# A nanobody against an HPt domain-containing protein

The target is an HPt domain-containing protein from Rhodobacterales.

Target sequence: MEVPMLDRRQIERLRSDLGHAELKKIANLFAAEARETLATLSTERDPDHRDMHLHGLCGSARTLGLSSLAAACQRGESAAELGRRVEQSLAAFAALTRVR

Starting nanobody, numbered sequentially along the chain: EVQLVESGGGLVEAGGSLRLSCVASGLTFYIQSMAWFRQVPGQEREFVSHIRWDDGSTYYADSVKGRFTISRDNAKNAMYLQMNELKPDDTAVYYCAASFLDLSSPSRSEFYAFWGQGTQVTVSS

The two are predicted to dock like this:
């Protein structure tokens, strides 16, 4: 089953409510945190800490309308696969939200 | 934009209690994470506690666990920190912080986009 990479309705709502500059700041913070979270998951052994990290990643992806990433996170895909999805999703998000 | 204003700081004897408040204004509908940090001059900000919007779950630094309780009143756009059994080592400026993201690393100050001005807590021995 194929989930769309982006939830365009959610992203348009965010753009309308927050404006371009704030949306870009939030996306940059997400990118920095997501990359750090994925590096941490490779060494984290405490199940509760792992759940906390994955919960936040999934919720943040949902907030930004990164639908495919959120679904992959909920399915428990590996840190390596989630890393690739983060980069793909952020590239698609940037292209969709670029101001001309 | 979000503005955060802390209140409730003051001078208290060791063993005493204080309750801090943080009131948010602006685009508060989008807040997904809020936290308390504290800072002693010349030191980095230290994580104290975090509360997650979607499930209300809380996370505490080990140094305050069992003594401090974070809570939120969504109707008032306010967050609270109940501080009990205060120690001189708790002396610091306490900052309210917020993010529009459901943070996966809530103890990392660099991932919070919005900050209050801080409120001083001084615990005398």
């Amino acid at each position: 089953m194929e989930v769309p990479m982006l939830d365009r309705r959610q992203i348009e709502r965010l753009r309308s409510d927050l404006g371009h500059a704030e949306l870009k700041k939030i996306a940059n913070l997400f990118a920095a945190e997501a990359r750090e979270t994925l590096a941490t998951l490779s060494t984290e052994r405490d199940p509760d800490h792992r759940d906390m990290h994955l919960h936040g990643l999934c919720g943040s992806a949902r907030t930004l309308g990164l639908s495919s990433l959120a679904a992959a996170c909920q399915r428990g895909e590996s840190a390596a696969e989630l890393g690739r999805r983060v980069e793909q999703s952020l590239a698609a998000f940037a292209a969709l939200t670029r101001v001309r | 934009e979000v503005q955060l204003v802390e209140s409730g700081g003051g001078l208290v004897e060791a063993g005493g209690s204080l309750r801090l408040s943080c009131v948010a204004s602006g685009l508060t509908f989008y807040i997904q994470s809020m936290a308390w940090f504290r800072q002693v001059p010349g030191q980095e900000r230290e994580f104290v506690s975090h509360i997650r919007w979607d499930d209300g779950s809380t996370y505490y630094a080990d140094s305050v666990k069992g003594r401090f309780t974070i809570s939120r009143d969504n109707a008032k756009n306010a967050m609270y920190l109940q501080m009990n059994e205060l120690k001189p080592d708790d002396t610091a400026v306490y900052y309210c912080a917020a993010s529009f993201l459901d943070l996966s690393s809530p103890s990392r100050s660099e991932f919070y986009a919005f900050w209050g001005q801080g409120t001083q807590v001084t615990v005398s021995s």

All structures and binding outcomes here are computed; none is measured.

## CDR2 and CDR3

We begin with D54→E and E110→V. The binder's D54 hydrogen-bonds to target H55, and its E110 grazes target L29. In silico, the mutant is level with the starting design, which remains our reference. E54 keeps the bond and V110 still only grazes L29, so the interface hardly changes.

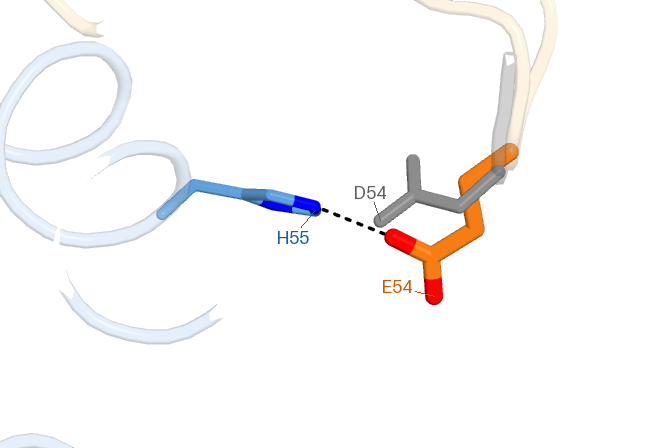
D54→E beside target H55, with the old side chain gray, the new one orange and target residues blue. Dashes in these pictures mark polar contacts in a single prediction; only those that persist from model to model count as bonds in the text.

Next come Y59→H, F100→R and F111→Y. Y59 rests on target M52, F100 on target L18 and I26, and F111 on target A32 and E33. The predicted effect is positive, and this becomes the reference. Those contacts all survive, while R100 adds a salt bridge to target E22 and Y111 a hydrogen bond to target E36. Pairing with these acids while preserving the packing probably helps, though we cannot credit one swap.

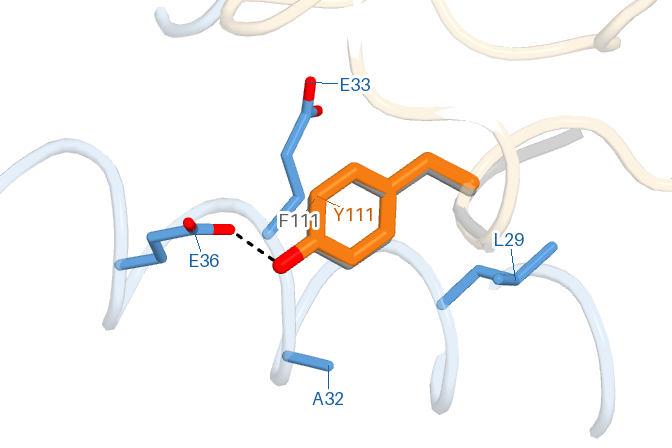
F111→Y with target L29, A32, E33 and E36.

Now take D54→S and L101→Y. D54 bonds to target H55, while L101 nestles among target I26, L29, F30 and S60. This mutant underperforms badly in silico, and the model cannot place it reliably. Tyrosine may be too large for that mostly hydrophobic patch, although shortening residue 54 could also contribute.

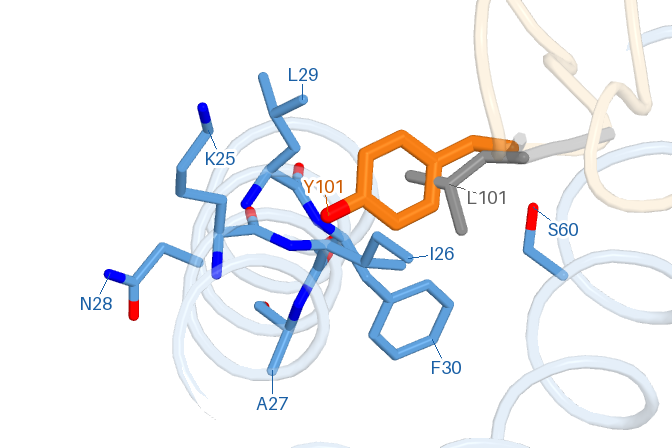
L101→Y, laid onto the reference pose, with target K25 through F30 and S60.

What about L103→Y with S104→L? L103 leans on target E33. S104 fits against target T37, H53 and G56, bonding to E33 and H53 through its backbone and to T37 through its hydroxyl. The predicted effect is strongly negative, and no dependable pose emerges. Both swaps add bulk and one removes a hydroxyl, so crowding and lost bonding are plausible causes.

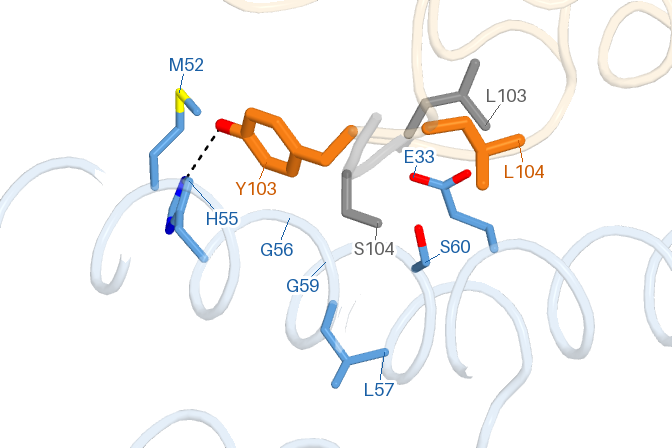
S104→L and L103→Y with target E33, M52 and H55, G56, L57, G59 and S60.

Consider S57→I and E110→R. S57 has no lasting contact with the target, and E110 just brushes target L29. The mutant outperforms the reference in silico and replaces it. I57 stays unengaged, but R110 forms a salt bridge with target E36, suggesting that a positive charge suits this acidic stretch. Elsewhere, the binder's Q32 and D102 gain hydrogen bonds to target T63 and H55 respectively, while its D54 loses H55 and its R52 loses the backbone of target M52.

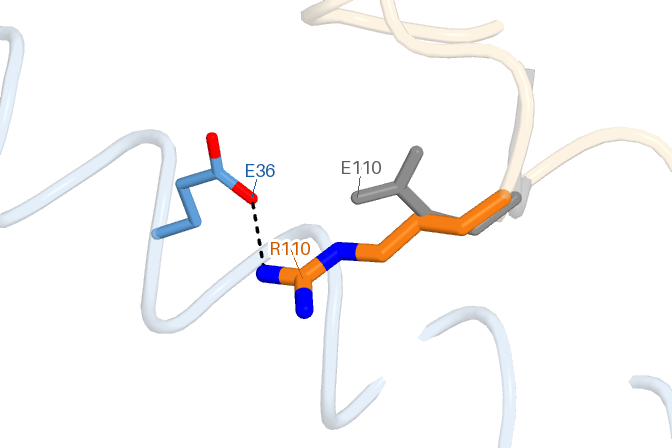
E110→R with target E36.

We turn to R52→I and S105→P. R52 lies against target H55 and hydrogen-bonds to it. S105 bonds to target T37 and, through its backbone, to target E33. Here the predicted effect is negative. I52 loses touch with the target, P105 merely rests on target H53, and neighbouring S104 lets go of T37. Proline has neither a hydroxyl nor a backbone NH, so it probably disrupts this bonding network, though the loss at 52 may matter too.

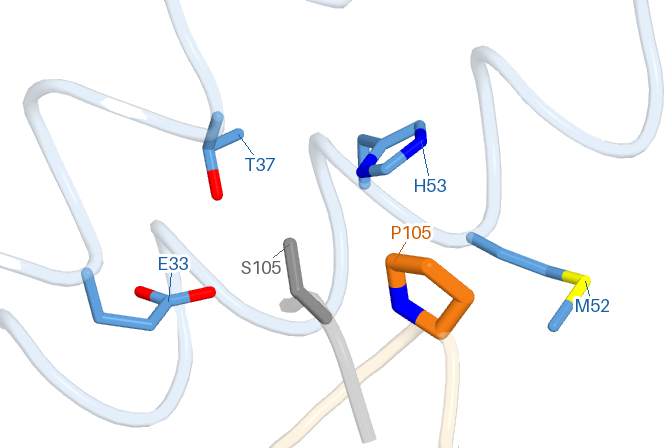
S105→P with target E33, T37, M52 and H53.

## CDR1 and CDR3

This mutant combines Y30→I, D102→E and F114→Y. Y30 covers target L14, D17 and L18, hydrogen-bonding to D17. D102 sits over target G56 and G59 and bonds to target H55 and the S60 position, the latter through the binder's backbone. F114 skims target E22. In silico, it underperforms by a wide margin. E102 keeps its bonds but leaves G56, and Y114 gains a bond to E22. I30, however, retains only L18, and the binder's Q32 loses target T63. A weakened CDR1 grip is a likely cause.

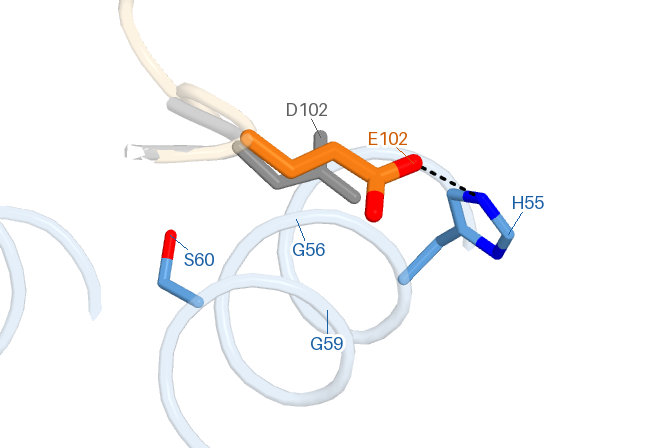
D102→E with target H55, G56, G59 and S60.

Now try Y30→S, R110→G and Y111→F. Y30 spans target L14, D17 and L18, while R110 and Y111 both bond to target E36. The predicted effect is large and negative. S30 has no stable contact, G110 cannot form the salt bridge, and F111 keeps its packing without the hydrogen bond. Each swap removes an interaction, so the cost may be shared.

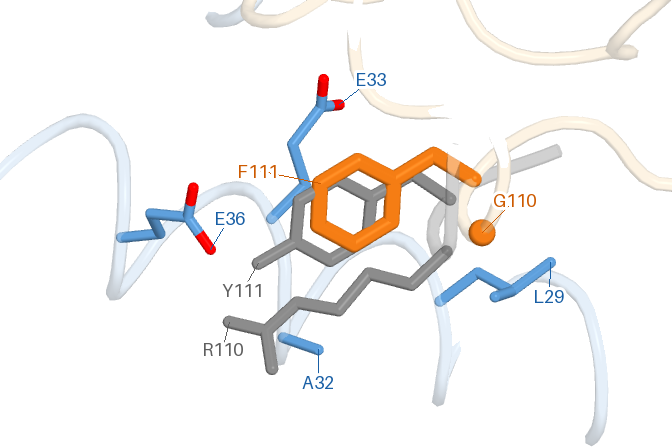
Y111→F and R110→G with target L29, A32, E33 and E36.

## The middle of CDR3 and its neighbours

Next we have S104→H and R108→Y. S104 is tucked against target T37, H53 and G56, and R108 forms a salt bridge with target E36. The mutant heavily underperforms in silico. H104 actually touches more, reaching target L57, and trades its bond to T37 for one to target E33. Y108, though, disengages, and the binder's Y111 loses its packing against E36. Extra contact apparently cannot offset a crowded site, a lost charge pair, or both.

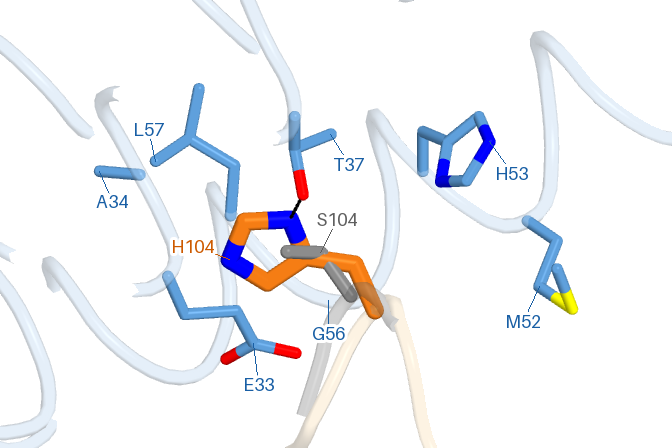
S104→H with target E33, A34, T37, M52, H53, G56 and L57.

Then come R100→N and S104→N. R100 stretches across target L18 and I26 to pair with target E22, and S104 occupies its niche by target T37 and H53. We get a sharply negative predicted effect. N100 keeps only I26. N104 still bonds to target E33, T37 and H53 but leaves target G56, and CDR1 contacts shift. Asparagine probably lacks the reach and charge that suit position 100, and may be oversized at 104.

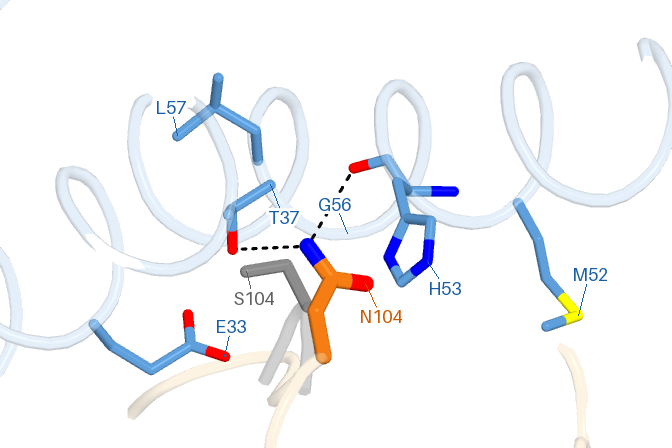
S104→N with target E33, T37, M52, H53, G56 and L57.

Take Y30→S, L101→I and L103→W together. Y30 holds the patch around target D17, L101 the patch around target F30, and L103 touches target E33. This combination underperforms severely in silico, with no trustworthy pose. Losing the ring at 30, branching differently at 101 and enlarging 103 could each spoil the fit.

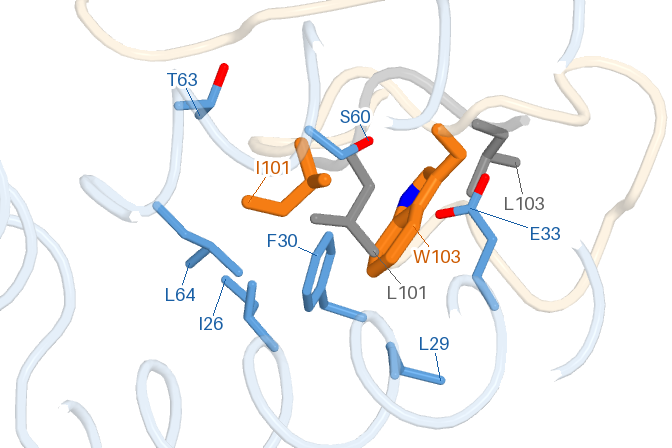
L101→I and L103→W with target I26, L29, F30, E33, S60, T63 and L64.

How about L103→F and R110→W? L103 lies along target E33, and R110 pairs with target E36. Again the predicted effect is strongly negative, and the binding position is uncertain. Tryptophan cannot replace the charge, and a rigid ring may not fit where leucine does.

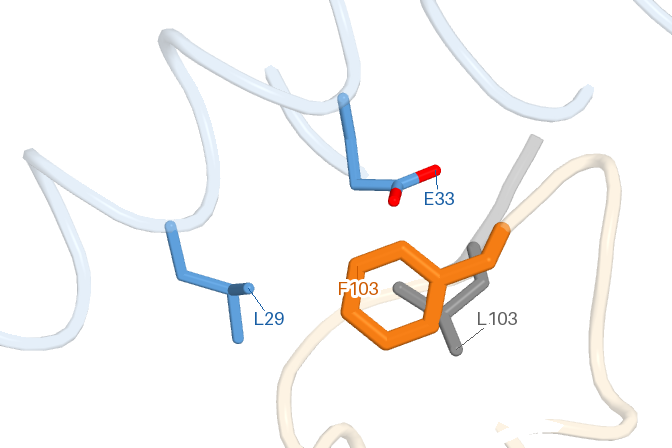
L103→F with target L29 and E33.

Now consider L101→S and L103→R, replacing the leucines that meet target I26, L29, F30 and S60, and target E33, respectively. In silico the mutant greatly underperforms, and no convincing complex appears. Serine presumably leaves the hydrophobic patch unfilled, and arginine offers no rescue despite the nearby acid.

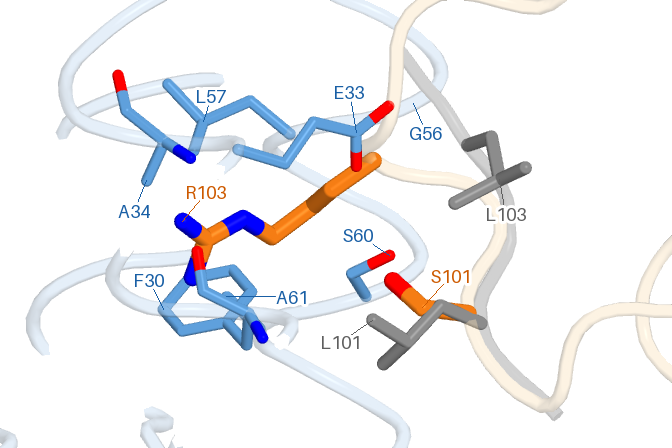
L101→S and L103→R, laid onto the reference pose, with target F30, E33, A34, G56, L57, S60 and A61.

## Around target M52, H55 and D17

Here the swaps are R52→F, D102→Q and P106→I. R52 and D102 both hydrogen-bond to target H55, and P106 rests on target M52. The predicted effect is neutral, so the reference stands. F52 lies against H55, Q102 bonds to its side chain and backbone, and the binder's D55 gains a bond to it. I106 still meets M52. H55 seems to accept different partners, provided it stays engaged.

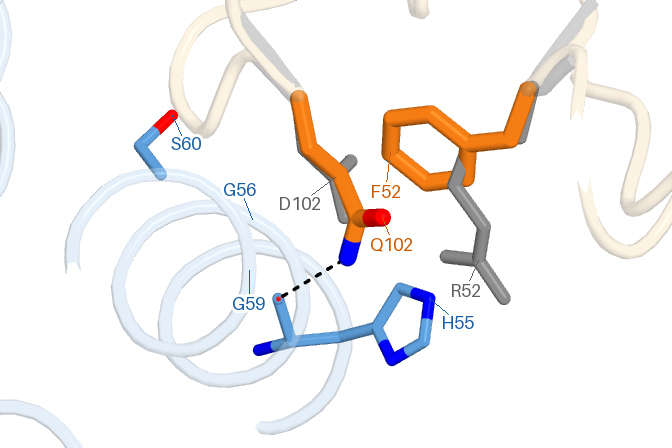
D102→Q and R52→F with target H55, G56, G59 and S60.

We move to F29→I and P106→Y. F29 touches target D17, and P106 touches target M52. This mutant outperforms in silico and becomes the reference. I29 adds contact with target L18, while Y106 stays on M52. The binder's S104, S105 and Y111 gain hydrogen bonds to target H53, E33 and the A32 backbone, respectively, although some packing is lost, including L101 against target I26. Better hydrophobic contact in CDR1 or a resettled CDR3 could explain the gain.

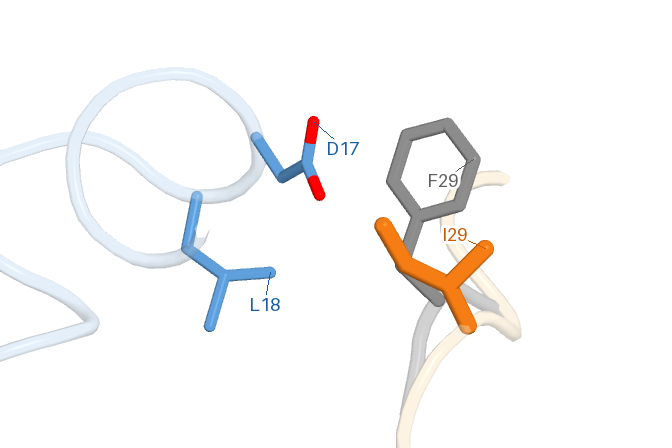
F29→I with target D17 and L18.

Now we examine D102→A and S109→A. D102 contacts target H55, G56, G59 and S60, whereas S109 has no regular partner. The predicted effect is negative. A102 keeps G59 and its backbone bond to S60 but loses H55 and G56, and A109 remains unengaged. The missing polar side chain at 102 is the likelier cause.

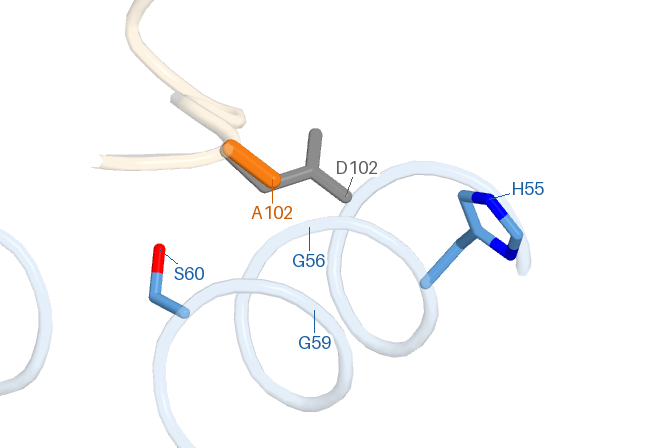
D102→A with target H55, G56, G59 and S60.

## What this target wants

The best design carries F29→I, S57→I, Y59→H, F100→R, P106→Y, E110→R and F111→Y. It far outperforms the start in silico, with a confidently modelled interface.

Its sequence: EVQLVESGGGLVEAGGSLRLSCVASGLTIYIQSMAWFRQVPGQEREFVSHIRWDDGITHYADSVKGRFTISRDNAKNAMYLQMNELKPDDTAVYYCAASRLDLSSYSRSRYYAFWGQGTQVTVSS

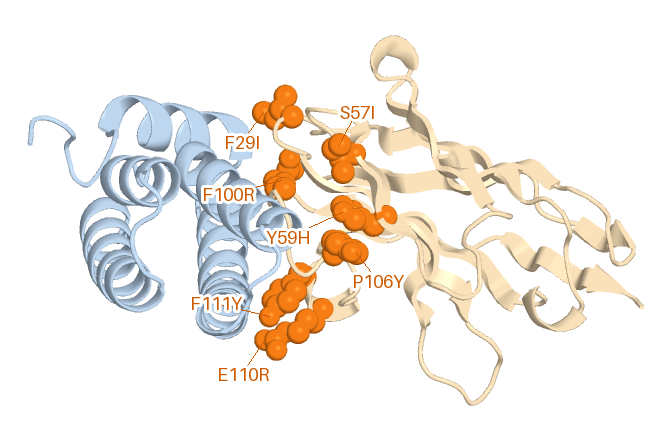
The final complex, with the target pale blue, the binder pale orange and side chains that differ from the start as orange spheres.

The predictions favor a CDR3 that meets the target's acids with positive charges and hydrogen-bond donors: R100 for target E22, and R108 and Y111 for target E36. R110 also arrives in a favored mutant, although its salt bridge is not among the final contacts.

At the loop's centre, they favor leucines at 101 and 103, small serines at 104 and 105 bonding around target E33, and a polar residue at 102 for target H55, helped by R52. Y106 covers target M52. In CDR1, I29 and Y30 cover target D17 and L18, and Q32 bonds to target T63.

The predictions argue against replacing L101, enlarging 103 or 104, putting proline at 105, shrinking Y30, or removing the partners of target E22, E36 and H55. Because every mutant combines swaps, these single-position preferences remain inferences.